The site on this IS66 Orf2 like protein from Chitinophaga posed a problem of mixed chemistry. A short helix and its flanking loops placed methionine, isoleucine and alanine among asparagines, arginines and aspartates, so an antibody Fv had to cover greasy surface without leaving polar groups stranded. All structures and changes in binding described here were computed, and none was checked by experiment.

Target sequence: MLSLAGYNFYLYTHHTDMRMGINGLSAIVRNMMDQDPLNRGVSYLFFNGRRTQVKMLAFEGDGHALYHKRLAQGTFGTPVYD

Starting Fv: VH: QVQLVQSGAEVKKPGESVKVSCKASGYTFTYYFSHWVRQAPGQGLEWMGWIHPGEGFTQYNEKFKGRVTITADKSTSTAYMELSSLRSEDTAVYYCARLQVRRAYWGQGTTVTVSS VL: DIQMTQSPSSLSASVGDRVTITCKASQNIYKGLAWYQQKPGKAPKLLISSASTLQSGVPSRFSGSGSGTDFTLTISSLQPEDFATYFCQQNESLLFTFGQGTKVEIK

Modelled complex:
Amino acid sequence: MLSLAGYNFYLYTHHTDMRMGINGLSAIVRNMMDQDPLNRGVSYLFFNGRRTQVKMLAFEGDGHALYHKRLAQGTFGTPVYD
Amino acid sequence: QVQLVQSGAEVKKPGESVKVSCKASGYTFTYYFSHWVRQAPGQGLEWMGWIHPGEGFTQYNEKFKGRVTITADKSTSTAYMELSSLRSEDTAVYYCARLQVRRAYWGQGTTVTVSS
Amino acid sequence: DIQMTQSPSSLSASVGDRVTITCKASQNIYKGLAWYQQKPGKAPKLLISSASTLQSGVPSRFSGSGSGTDFTLTISSLQPEDFATYFCQQNESLLFTFGQGTKVEIK
């Protein structure tokens, strides 16, 4: 069971191709967000251009978990910047 | 030590294709995007595209309208850039690069000359 | 595409001069801007990342400032080895774009 309670969330602010898996998204974290994809207690958020899909990448200590949600209708709201 | 070593200079005629190689060493090739950037004589730098070698995913500058193809061979840690339907304005130095927000590593450049 | 407009295109300066180069983005890139130095026949060298962070080994006379759309590279006291072409580059988007370059020449 995936639990993200207490995680800090970081938004990648540019459109992401949802065909990218764990390795590709980890490369974005490493190369474009200047962060370590192995950081514990951190989750990284990625949206497609239409904002109909989100992927969330989290390191759980023994591996990465990738959560992928696609809306049946509508779009995700505009992210709040920290 | 990170190194990017490119193939040698090419002389081509209009309408031909060129394929430039870039051998990476000193890092895990599949962890980083491999970029291609060109520079025409006396001109600025022009980004052409990137590949993620681990998944084979690519993104290209729209200017090249499907003339550019970027590939990678994980077993040899080598990236390739192929530019087809060459024109005289494609005469440039072509660089491969590992570009990150806080780090950059560049190949030595490959001169491609397109002459009629 | 995010367009990067650099100015001036060239300038002449003497050793010891303060040099300022500007770069303007066509849309907000936050601090997603890098500055490169390039000498003839050589690949570009990264000087400054994230608008203002100096790369290891780059002299402290180089500094960068700005965020959003307006950015500046400053060389506080120009040295002989600083005669080169300087490029800004946005990396806020994975569709990278470069400024046209600024050639700094000896007066």

Numbering runs sequentially along each chain. Binder residues are marked VH or VL, and unmarked residues belong to the target. Each mutant was built on the current lead, initially the starting Fv, and compared with it.

The first mutant combined VH F33M and VH R102H, and its prediction was that, should the pair be adopted, the target would be held more weakly. In the lead, VH F33 of CDR-H1 lay against A27, I28 and N31 on the helix, while VH R102 of CDR-H3 formed a salt bridge with D34. The mutant could not be placed reliably, so its contacts were unknown. Methionine lacks the flat ring and histidine is shorter than arginine and mostly uncharged, so either change could have mattered.

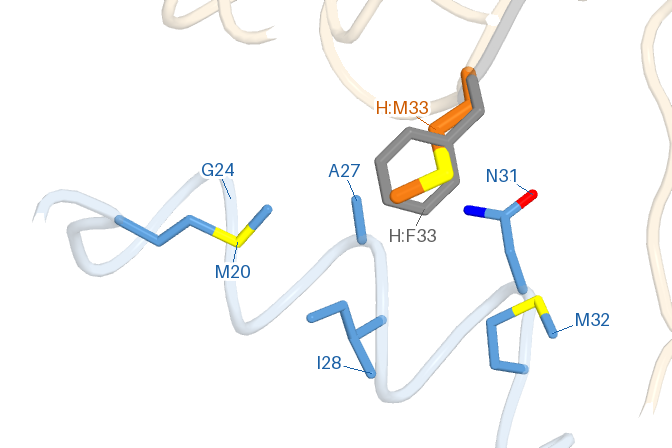
VH F33M near target A27, I28 and N31, with the old side chain gray, the new one orange and the target's residues blue. Dashes in these pictures mark polar contacts in a single prediction; some don't hold up in repeat predictions, and the text doesn't count them.

With VH F33Y, VL Y30F and VL F96I applied, predicted binding was reduced. VL F96 of CDR-L3 had rested on M32, whereas VL Y30 only grazed Y81. Again no dependable pose emerged. A hydroxyl added beside nonpolar helix residues, or the loss of a ring over methionine, might have explained the result.

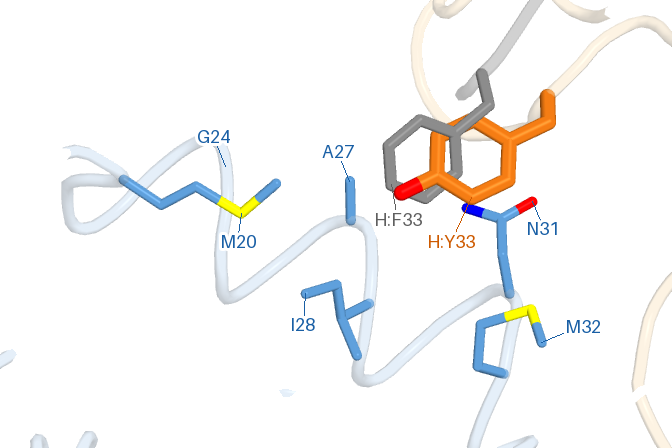
VH F33Y near target A27, I28 and N31.

As far as modelled binding went, VH F33P with VH R102K was detrimental. The binding mode was left uncertain. Lysine kept a positive charge for D34, though without arginine's forked hydrogen-bonding group, while proline removed the ring from the helix and may have strained the binder's backbone.

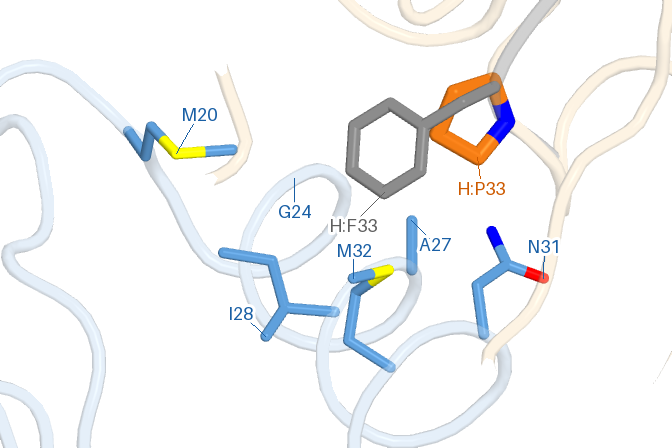
VH F33P beside target A27, I28 and N31.

Were VH L99E, VH R102S and VL F96V adopted, a weaker hold on the target would be expected. VH L99 had only brushed N31, but the other two residues had supplied the D34 salt bridge and packing on M32. No trustworthy complex was obtained. Trading a cation for serine while adding an acid to the same loop plausibly suited D34 poorly, and valine offered M32 less surface.

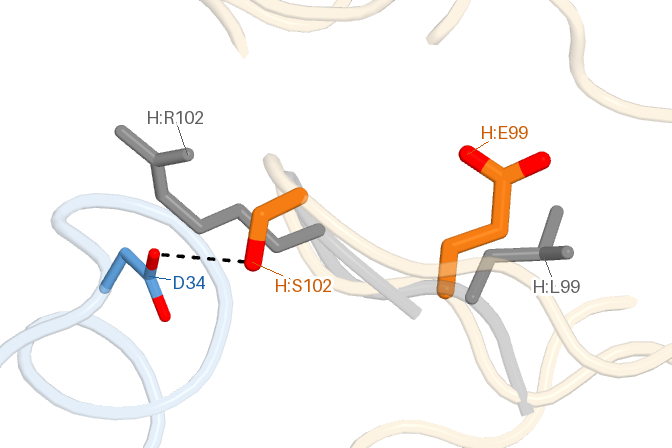
VH R102S and VH L99E with target D34.

With VH Y31F and VH L99F in place, predicted binding was maintained. VH F31 leaned on R30 as the tyrosine had, suggesting that the hydroxyl was dispensable, and VH F99 remained marginal to N31. The backbone hydrogen bond from VH 31 to N31 disappeared, while one appeared from VH F33. The lead was left unchanged.

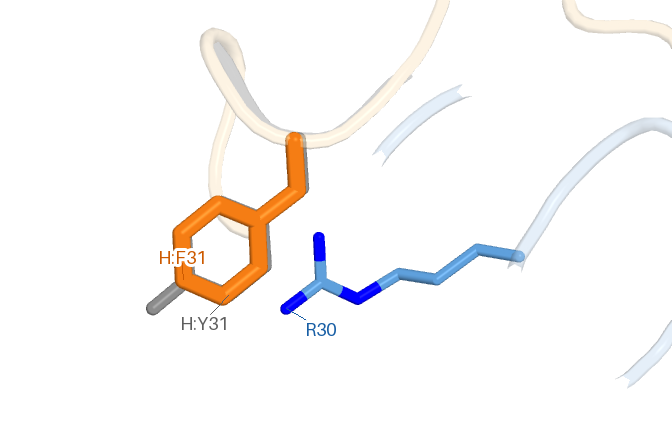
VH Y31F next to target R30.

For computed binding, VH Y31W alone was neutral. The indole packed on R30, although the backbone hydrogen bond to N31 was absent. Arginine offers a broad surface to aromatic rings, and all three rings seemed to serve about equally. The starting Fv remained the lead.

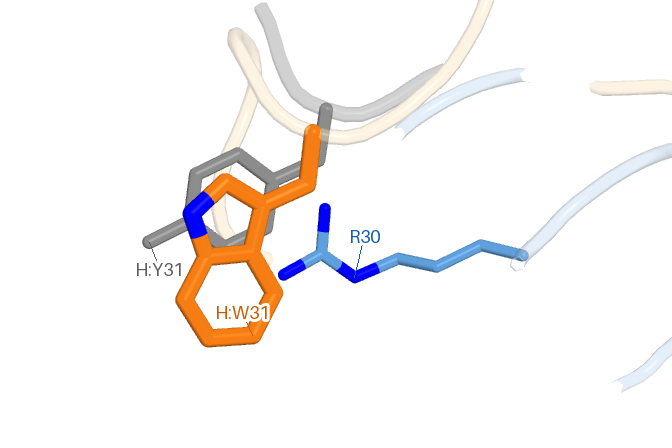
VH Y31W next to target R30.

Should VH Y32K and VH L99G be adopted, the model indicated, the target would be gripped less tightly. VH Y32 had lain against R30 and N31, and the mutant had no well-defined pose. Lysine may have been repelled by R30, and glycine may have loosened the base of CDR-H3.

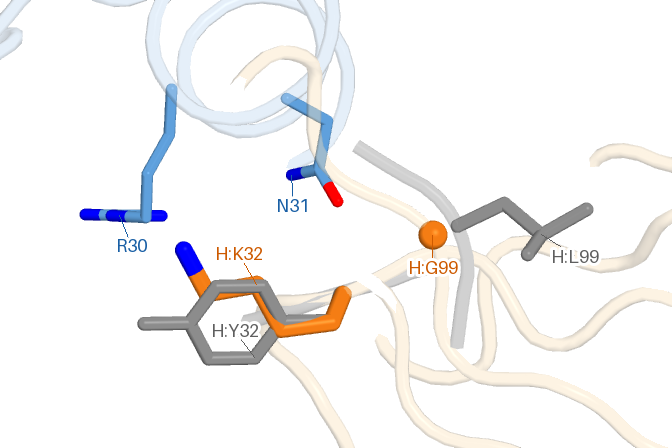
VH Y32K and VH L99G with target R30 and N31, the mutant laid onto the earlier design's pose.

With VH Y32W and VH F33T introduced, binding was predicted to fall. These neighbours had together covered A27, I28, R30 and N31, and the mutant's position on the target was unresolved. Threonine was probably too small to replace the phenyl ring, although a poor fit of the bulkier tryptophan could not be excluded.

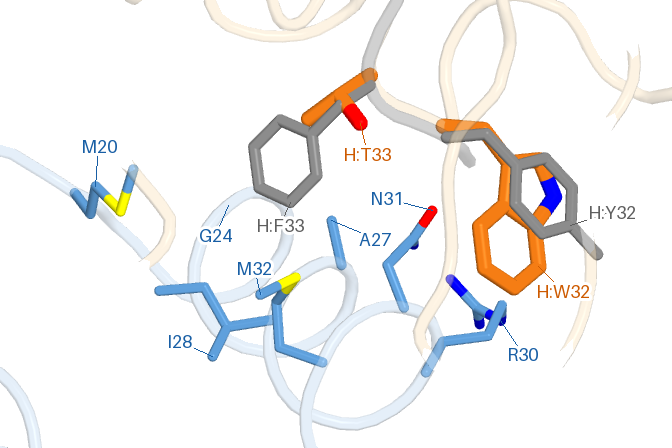
VH F33T and VH Y32W with target A27, I28, R30 and N31, the mutant overlaid on the earlier design's pose.

In terms of predicted binding, VL E92Y was beneficial. The glutamate in CDR-L3 had hydrogen-bonded to T13 and H14 and packed on H14. Tyrosine gave up the bonds to H14, but bonded to the backbone of T13 and packed on both residues. This loop apparently preferred a broad ring with some polar capacity to a carboxylate, which is costly to strip of water. The mutant became the current lead.

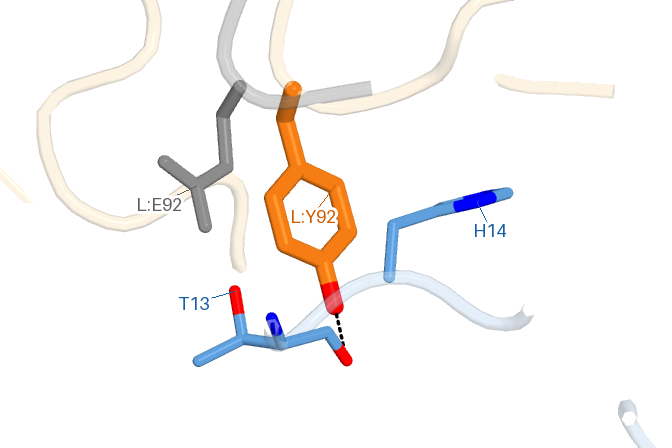
VL E92Y beside target T13 and H14.

Were VH Y31W and VH G54I adopted together, the target was expected to be held more tightly. VH W31 preserved both the packing on R30 and the backbone bond to N31. In CDR-H2, VH G54 had made no lasting contact, whereas isoleucine reached N23. Since VH Y31W alone had been neutral in the starting Fv, the added surface at VH 54 was the likelier cause, though it was never tested alone. Both mutations were carried forward.

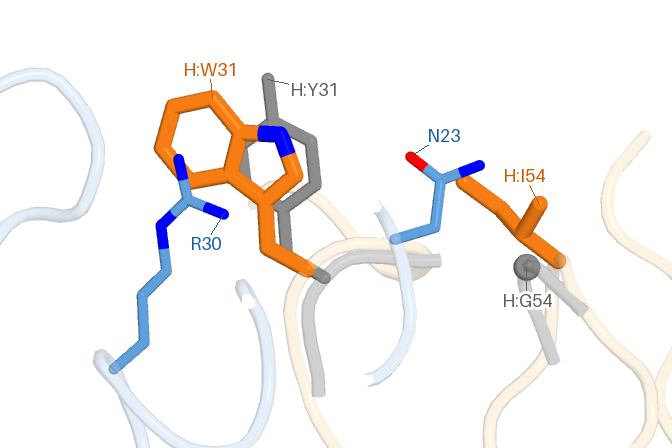
VH Y31W and VH G54I with target R30 and N23.

With VH E55K and VL F96S applied, modelled binding was reduced. VH E55 had packed on N23 and hydrogen-bonded to the backbone of N23 and G24, near the start of the helix, where exposed amide groups favor a negative charge. Lysine could not accept such bonds and lost steady contact, as did VL S96 with M32. A new hydrogen bond from VL S93 to H14 evidently did not compensate.

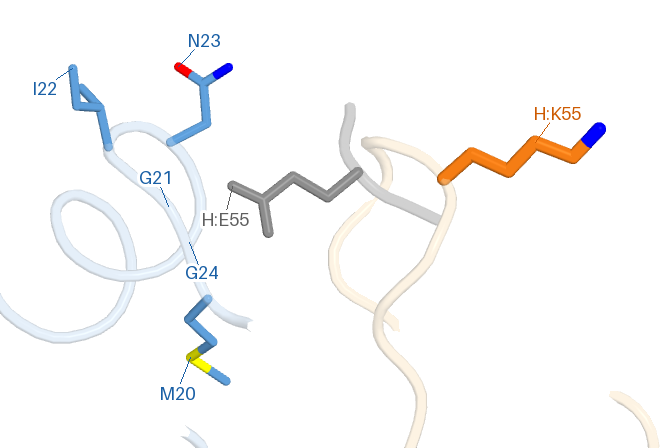
VH E55K near target M20, G21, I22, N23 and G24.

As far as predicted binding was concerned, VH W31E, VH F57Y and VL S93A were strongly detrimental. Yet VH E31 kept the contacts with R30 and N31, VL A93 still touched H14, and VH Y57 stayed on R19 and M20 while adding a hydrogen bond to the R19 backbone. The contacts did not explain so large a drop.

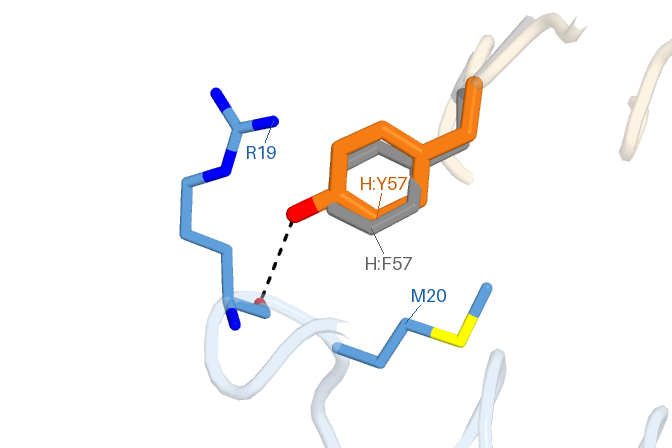
VH F57Y beside target R19 and M20.

Should VH Q100T, VL N91H and VL L94M be adopted, the calculation pointed to a tighter hold. VH T100 packed on N31 like the glutamine, VL H91 stayed at the fringe of M32, and VL M94 kept M32 but lost the leucine's contact with I28. Elsewhere, VH F33 gained M20, VH V101 gained D34 and VH E55 bonded to the G21 backbone, while VH H52 left A27. The benefit may have come from a resettling of the interface and could not be assigned to one mutation. All three entered the lead.

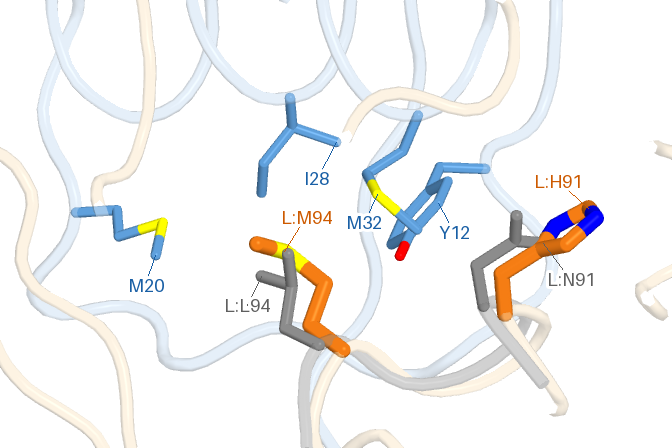
VL L94M and VL N91H with target Y12, M20, I28 and M32.

With VH F33N and VH V101I applied, computed binding was greatly reduced. VH F33 had spanned M20, A27, I28 and N31, but asparagine retained only N31. VH I101 kept the valine's backbone bond to N31 and its packing on M32 and D34, and added M33. VH Y32, VH W50 and VH H52 lost contact with N31, M20 and N23 respectively, despite gains at A27, T13 and Y81. Uncovering the nonpolar patch seemed the likeliest cause, although the two mutations were not separated.

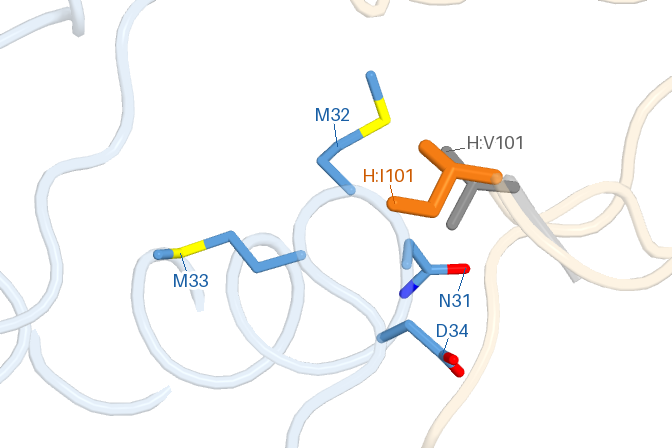
VH V101I with target N31, M32, M33 and D34.

For modelled binding, VH W50Y with VH F57I was favorable. VH Y50 still packed on M20, and VH I57 kept R19 and M20 while dropping the phenylalanine's contact with D17. VH H52 gained a hydrogen bond to the N23 backbone, and VH E55 now packed on M20 and G21. The smaller side chains perhaps let CDR-H2 sit closer to the target. Both were kept.

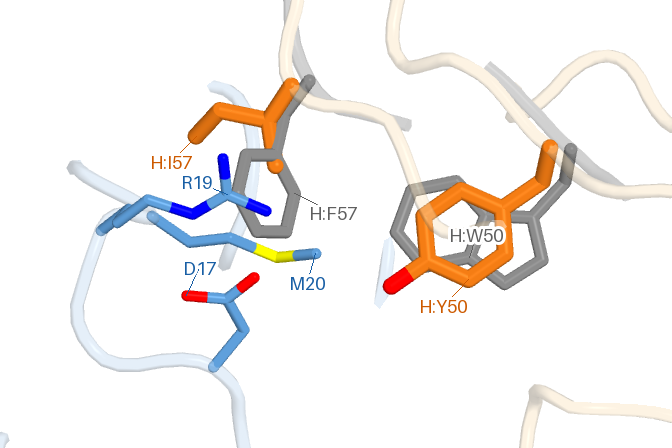
VH F57I and VH W50Y with target D17, R19 and M20.

This last lead was the best design overall, with a confidently modelled interface and far better predicted binding than the start. It carried VH Y31W, VH W50Y, VH G54I, VH F57I and VH Q100T, together with VL N91H, VL E92Y and VL L94M.

Final Fv: VH: QVQLVQSGAEVKKPGESVKVSCKASGYTFTWYFSHWVRQAPGQGLEWMGYIHPIEGITQYNEKFKGRVTITADKSTSTAYMELSSLRSEDTAVYYCARLTVRRAYWGQGTTVTVSS VL: DIQMTQSPSSLSASVGDRVTITCKASQNIYKGLAWYQQKPGKAPKLLISSASTLQSGVPSRFSGSGSGTDFTLTISSLQPEDFATYFCQQHYSMLFTFGQGTKVEIK

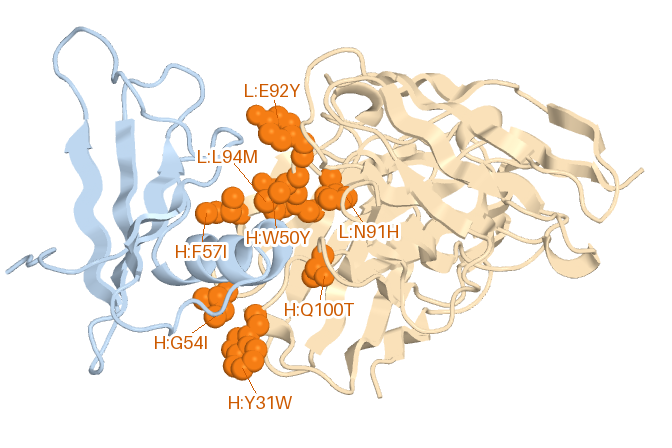
The final complex, with the target pale blue, the binder pale orange and the side chains that differ from the start as orange spheres.

The predictions favored nonpolar cover for M20, A27, I28 and M32, supplied by phenylalanine at VH 33 and VL 96 and supported by VH Y50, VH I57 and VL M94. Around that core they favored an aromatic ring at VH 31 against R30, VH Y32 on N31, a hydrophobic side chain at VH 54 against N23, and tyrosine at VL 92 over T13 and H14. The polar anchors were VH E55 at the start of the helix, the VH V101 backbone at N31 and VH R102 at D34. Every mutant replacing VH Y32, VH F33, VH E55, VH R102 or VL F96 was predicted to bind worse, though none was changed alone. The changes to avoid on this evidence were shrinking the core rings or making them polar, and removing or reversing the anchoring charges.